Side-chain substitutions in a minibinder against a DUF4326 protein

A surface made largely of loops poses a mixed chemical problem: exposed backbone groups and charged side chains lie among aromatic and aliphatic ones, and a binder has to accommodate them together. The target here, a DUF4326 domain-containing protein from Hyphomicrobiales, presented such a surface to a 66-residue minibinder with two helices joined by a loop. All structures, and every verdict on whether binding rose, fell or held steady, came from computation rather than measurement.

Target sequence: MTTTKPVRLQRSRRPGANLQAESLATNGLPAVSVTRPGKWGNPYVAIRCWYHGPIERLGLGAFDAVTAADADREGARIAVAEFRCDALKRPAYVFAELRGKNLACWCRIGDPCHADVLLEIANAEDPAP

Starting binder sequence: MSRRELIRRLRRKVRDLRRAARRQARIVRRIEESGEPGEFAEAYPMSLERLRRRIRAAIRLIRELL

Predicted complex (target, then binder):
């Protein structure tokens, strides 16, 4: 009765990379790539966000990036938030094919990524054991 | 923040938004050509339209500040 928890993977651009082999080696689960423009891609573009406003006055609070990396991370966070809103509107069976599979994207592990949203939704269980 | 600095920030934002809109337009075209639209395919042209509206709004503000 061992249930392996699906995880987020970072795709490699290195020649010879094999996502399925890497996925199986990680935890024995198959992988699905969720990159754009594929079936599960995030339609909301992450836009480098140096600061909130004046055209982003949507209750986001104050923000000023110090580095380009911080600005890129904030852009990704916003794009993921937009994706979450859309994904939560869809019935659960839409995500059934993703259940029990590792989800891979180009995003660095630890950075905001819509793959985390898909993992949560696809592997959601009513009662926990 | 000074008017000069606000204009500088808005110009940077326009540059970043234009880059994003060009990338998004390419993806919309690829989806239309592929014949296998993704689960969220209808959101791509809507997202592109929002990017373009934000660009116009930012340019309008720059003109008002100049």
């Amino acid at each position: 009765m061992t249930t392996t928890k699906p995880v987020r993977l970072q795709r490699s651009r290195r020649p010879g990379a094999n996502l399925q082999a890497e996925s199986l080696a990680t935890n024995g689960l198959p992988a699905v790539s969720v990159t754009r423009p594929g079936k599960w891609g995030n339609p909301y573009v992450a836009i480098r966000c140096w600061y909130h406003g004046p055209i982003e006055r949507l209750g986001l609070g104050a923000f000023d990036a110090v580095t380009a990396a911080d600005a890129d991370r904030e852009g990704a966070r916003i794009a993921v938030a937009e994706f979450r809103c859309d994904a939560l509107k869809r019935p659960a069976y839409v995500f059934a094919e993703l259940r029990g599979k590792n989800l891979a994207c180009w995003c660095r592990i630890g950075d905001p990524c819509h793959a985390d949203v898909l993992l949560e939704i696809a592997n959601a269980e009513d009662p926990a054991p | 923040m000074s008017r000069r600095e606000l204009i500088r920030r808005l110009r940077r934002k326009v540059r970043d938004l234009r880059r994003a809109a060009r990338r998004q337009a390419r993806i919309v075209r690829r989806i239309e050509e592929s014949g296998e639209p993704g689960e969220f395919a209808e959101a791509y042209p809507m997202s592109l339209e929002r990017l373009r509206r934000r660009i116009r709004a930012a340019i309008r503000l720059i003109r008002e500040l100049l």

Each variant carried substitutions in the binder and was compared with the baseline, the best design up to that point.

1. Leu6Val with Leu10Phe, both in the first helix, was computed to be unfavorable. Leu6 had rested against target Pro54, whereas valine only grazed target Leu58. Phenylalanine reached target Ile55, but binder Lys13 lost its packing against target Tyr51, Ile55 and Glu56. Neither substitution could be blamed individually.

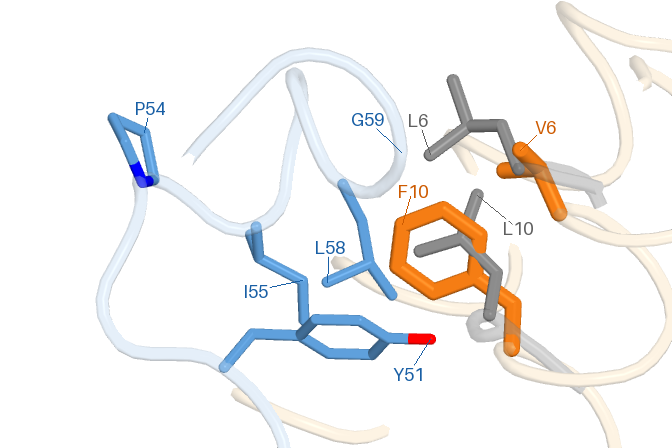
Leu6Val and Leu10Phe near target Tyr51, Pro54, Ile55 and Leu58, with old side chains gray, new ones orange and target residues blue. Throughout, dashed lines are the polar contacts of just the one model drawn; a bond that most other predictions lack is treated as absent in the text.

2. Phe40Ile in the loop, combined with Leu51Lys in the second helix, was predicted to be severely damaging. Phe40 had nestled among target Trp40, Pro43, Phe83, Asp86, Ala87, Arg90 and Phe95, and Leu51 had touched target Ile47. The variant could not be placed reliably on the target, so its contacts were unknown. Disturbing two hydrophobic patches at once may have been responsible.

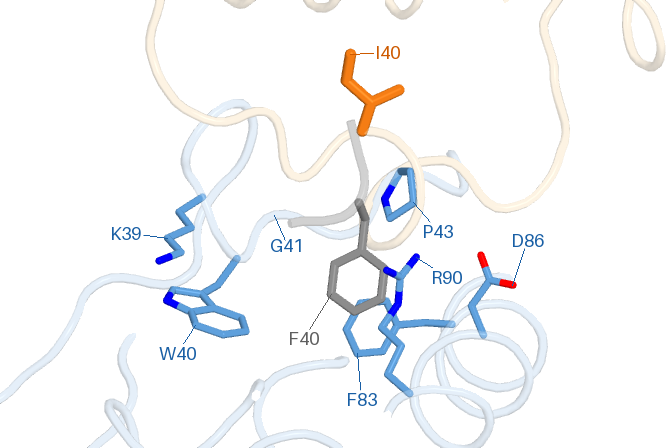
Phe40Ile, with the variant laid onto the earlier design's pose, beside target Trp40, Pro43, Phe83 and Arg90.

3. Leu6Phe alone was computed to be unfavorable. The ring met target Leu58 and Gly59 in place of Pro54, while binder Tyr44 gained contact with target Arg36. Both replacements at position 6 had given up the proline, suggesting that leucine fitted this spot better.

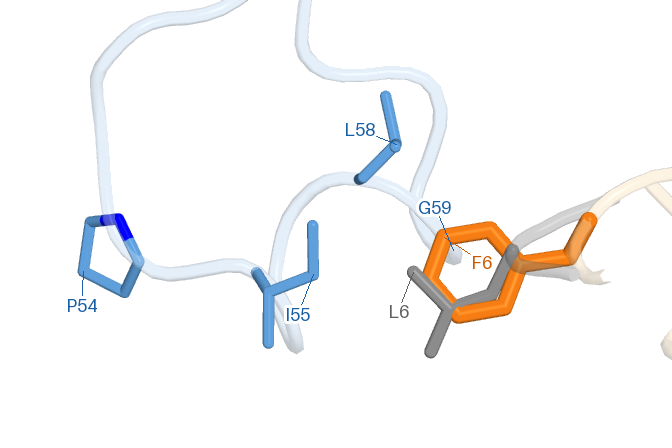
Leu6Phe near target Pro54, Ile55, Leu58 and Gly59.

4. For Asp16Leu, in the first helix, the prediction was strongly damaging. Aspartate had brushed target Ile47, Arg48 and Trp50; leucine brushed only Ile47, and binder Lys13 again lost its packing. Removing a negative charge near Arg48 may have mattered, but such light contacts did not explain the size of the effect.

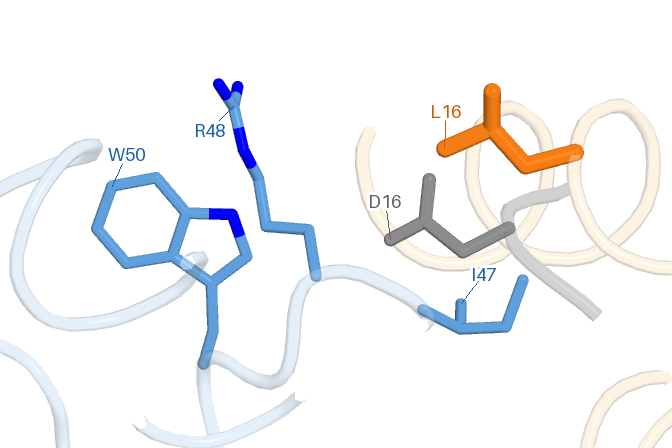
Asp16Leu beside target Ile47, Arg48 and Trp50.

5. Ser47Glu, in the second helix, was predicted to be advantageous and became the baseline. Glutamate kept serine's contact with target Tyr44 but hydrogen-bonded to the backbone of target Val45 instead of Pro43. Binder Arg23 also no longer lay close to target Arg36. These changes may have outweighed the new carboxylate's proximity to the like-charged target Glu82.

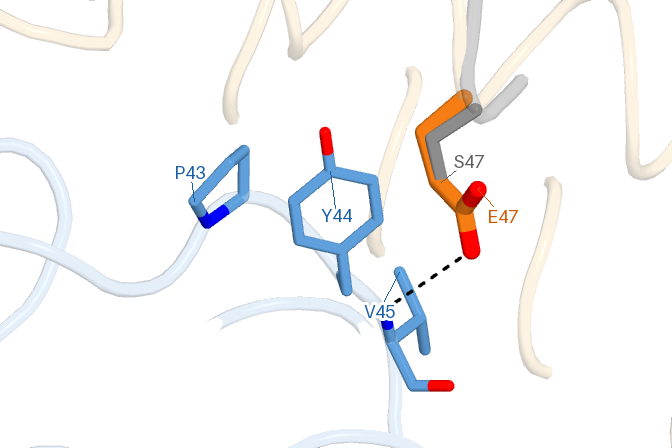
Ser47Glu beside target Pro43, Tyr44 and Val45.

6. Shortening that side chain with Glu47Asp was computed to be unfavorable. Aspartate retained the contact with target Tyr44, the bond to the Val45 backbone and the closeness to Glu82, so the contacts offered no explanation. Glutamate's extra methylene possibly allowed a more relaxed geometry.

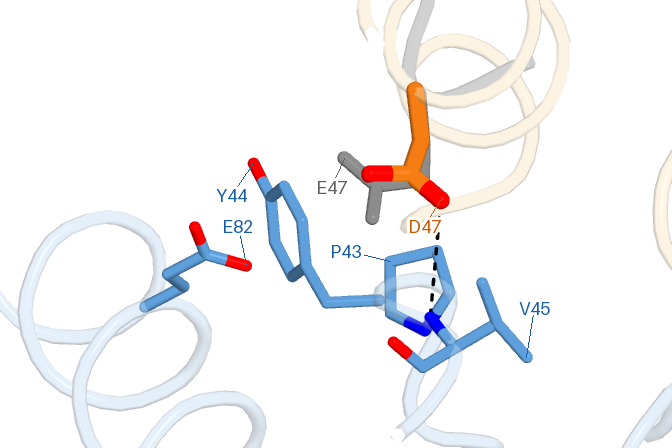
Glu47Asp with target Pro43, Tyr44, Val45 and Glu82.

7. Arg18Lys, in the first helix, was predicted to be tolerated, with essentially no change. Neither side chain touched the target consistently, and the positive charge was preserved. The baseline kept its arginine.

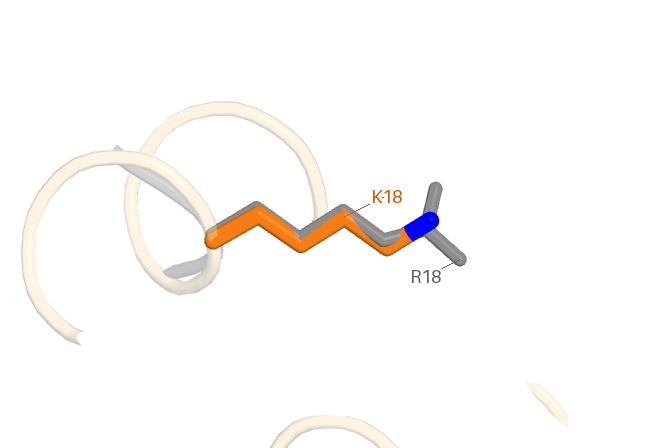
Arg18Lys, with no target residue near enough to be drawn.

8. Arg30Lys and Leu51Ile, one in each helix, were together computed to be favorable, and both were carried forward. Lysine did not hold arginine's contact with target Pro37 in this model. Isoleucine stayed against target Ile47 and also reached Val45, while binder Lys13 gained a hydrogen bond to the backbone of target Tyr51. Broader hydrophobic contact could have helped, but the pairing left the credit unassigned.

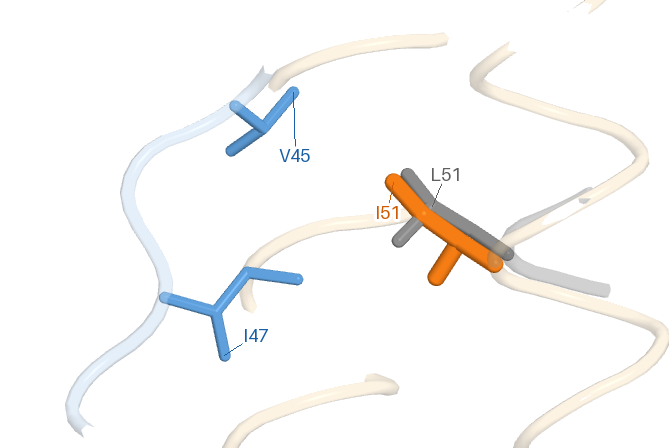
Leu51Ile against target Val45 and Ile47.

9. The prediction for Ile27Ser, in the first helix, was advantageous, making this the new baseline. Isoleucine had leaned against target Arg36; serine hydrogen-bonded to it. Binder Tyr44 gained contact with target Arg36 and Pro37, and binder Arg23 with target Val45, although binder Glu47 and Ile51 lost their links to Val45. A small hydroxyl side chain probably suited the guanidinium group better than a hydrocarbon did.

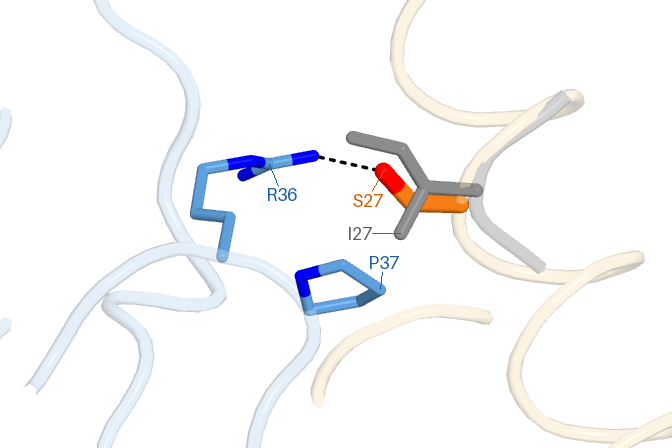
Ile27Ser near target Arg36 and Pro37.

10. Asp16Glu plus Gln24Val, both in the first helix, was computed to be unfavorable. Either acid at position 16 lay against target Arg48. Gln24 had hydrogen-bonded to target Arg36 and the Pro43 backbone, whereas valine merely touched target Val45, and binder Ser27 lost its own bond to Arg36. This pointed toward position 24 without isolating it.

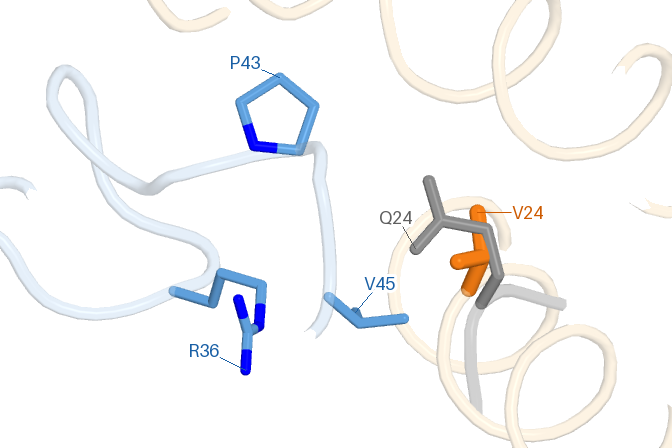
Gln24Val near target Arg36, Pro43 and Val45.

11. Gln24Tyr by itself was predicted to be highly damaging. Tyrosine kept a hydrogen bond to the backbone of target Pro43 and lay against Pro43 and Val45, yet neither it nor binder Ser27 bonded to target Arg36. Binder Glu42 also came close to the like-charged target Asp86. The extra packing apparently could not replace the polar network around the arginine.

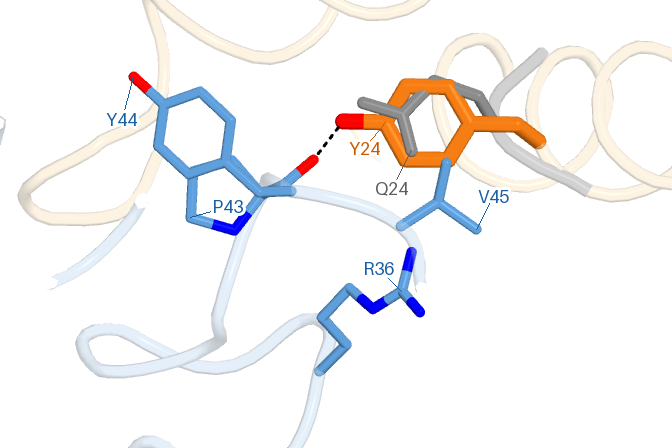
Gln24Tyr among target Arg36, Pro43, Tyr44 and Val45.

12. Phe40Ile, this time alone, was computed to be unfavorable. Isoleucine left the pocket around target Trp40 and Phe83 and touched Lys39 instead. Neighboring binder Glu39 lost its backbone hydrogen bonds with target Lys39 and Arg90, along with its contact with Trp40. The aromatic ring thus seemed to hold the surrounding loop in place.

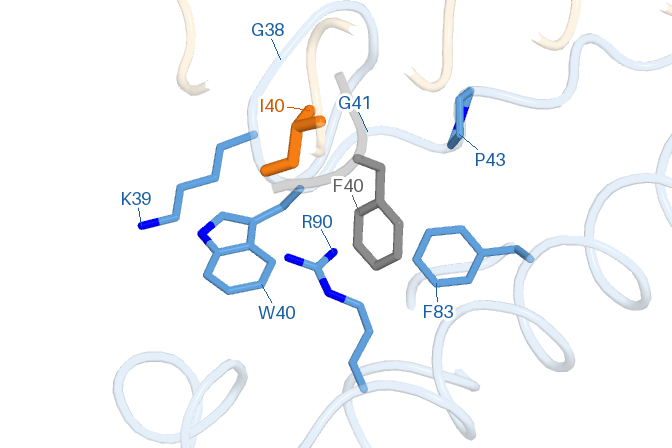
Phe40Ile near target Lys39, Trp40, Pro43, Phe83 and Arg90.

13. Ile51Asn was predicted to be damaging. Where isoleucine had sat against target Ile47, asparagine made only glancing contact, and binder Tyr44 parted from target Arg36. A short polar amide was presumably a poor partner for an aliphatic patch.

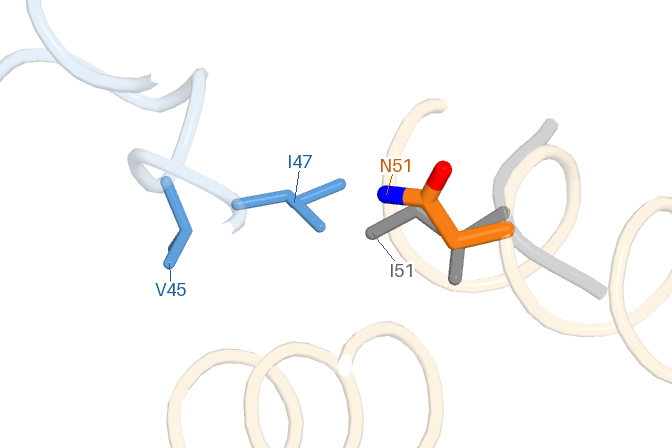
Ile51Asn beside target Val45 and Ile47.

14. Pairing Asp16Glu with Gln24Leu gave an unfavorable computed result. Position 16 again stayed against target Arg48. Leucine, like valine, exchanged glutamine's hydrogen bonds for contact with target Val45, and binder Ser27 again released target Arg36. Every replacement of Gln24 had broken this network, although a contribution from Asp16Glu could not be excluded.

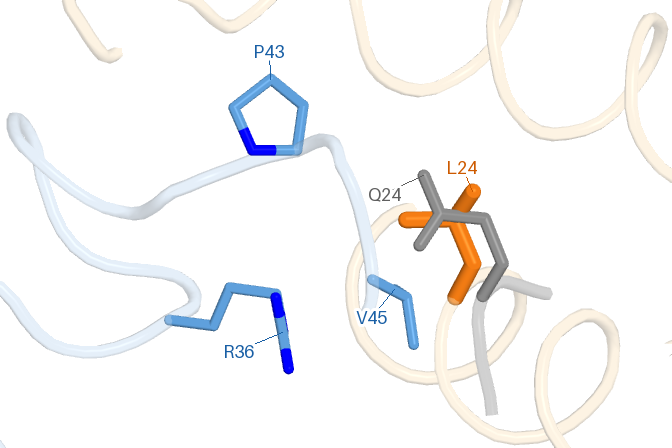
Gln24Leu near target Arg36, Pro43 and Val45.

15. With Leu10Gln, binding was predicted to be about unchanged. Leucine had only skimmed target Tyr51 and Pro54, while glutamine formed a hydrogen bond to Tyr51. Such a bond may only have repaid the cost of stripping water from the polar groups. The substitution was not retained.

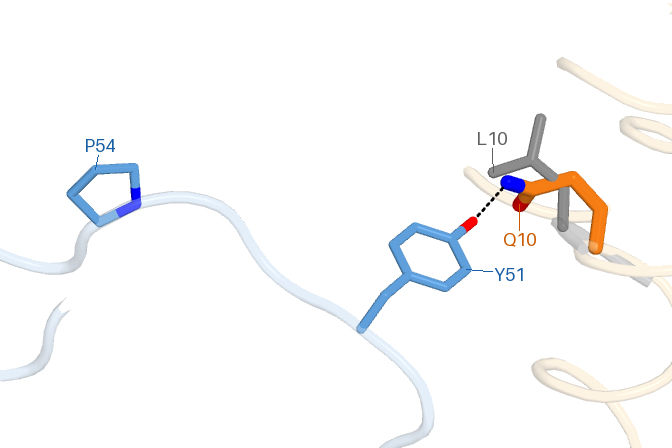
Leu10Gln beside target Tyr51 and Pro54.

16. Phe40Val was computed to be unfavorable. Valine lay against target Gly38 and Lys39, outside the pocket that phenylalanine had filled, and binder Glu39 lost the same backbone bonds as with isoleucine. Hydrophobicity alone seemed insufficient without the ring's size and shape.

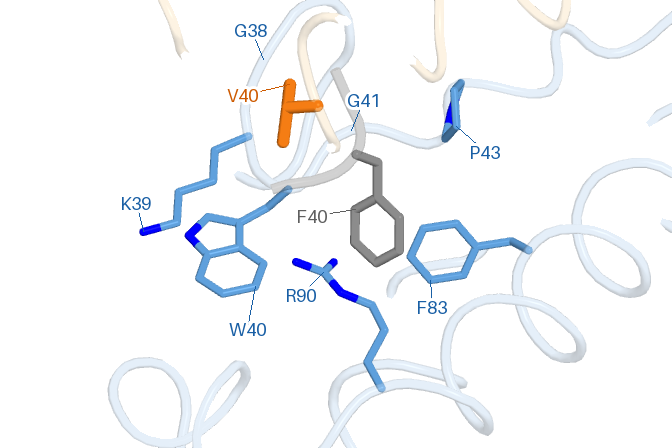
Phe40Val near target Gly38, Lys39, Trp40 and Phe83.

The best design overall was variant 9, carrying Ile27Ser, Arg30Lys, Ser47Glu and Leu51Ile. It was predicted to bind far better than the starting design, and its interface was modelled with confidence.

Final binder sequence: MSRRELIRRLRRKVRDLRRAARRQARSVRKIEESGEPGEFAEAYPMELERIRRRIRAAIRLIRELL

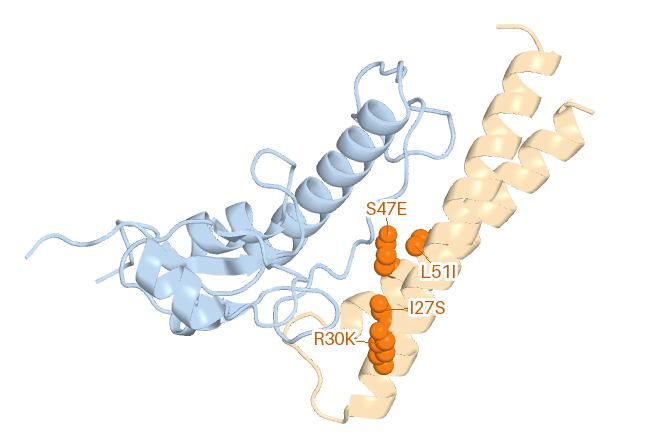
The final complex, with the target pale blue, the binder pale orange and side chains that differ from the start as orange spheres.

Against this target, the predictions favored an aromatic anchor supported by well-placed polar groups. Binder Phe40 filled the pocket lined by target Trp40, Pro43, Phe83 and Phe95, with binder Glu39 bonding to the adjacent backbone. Target Arg36 was best met by hydrogen-bonding side chains, glutamine at binder position 24 and serine at 27. Position 47 favored glutamate over serine or aspartate, and position 51 an aliphatic side chain facing target Ile47. Leucine at 6 and aspartate at 16 were worth keeping. The final model also contained salt bridges from binder Arg9 to target Asp64, binder Arg50 to target Glu82, and binder Glu39 and Glu42 to target Arg90, though no variant altered those residues.

The predictions argued against small branched side chains at binder position 40, hydrophobic or aromatic ones at 24, a polar one at 51, leucine at 16 and phenylalanine at 6. Glutamine at 10 and lysine at 18 were tolerated but brought no predicted gain.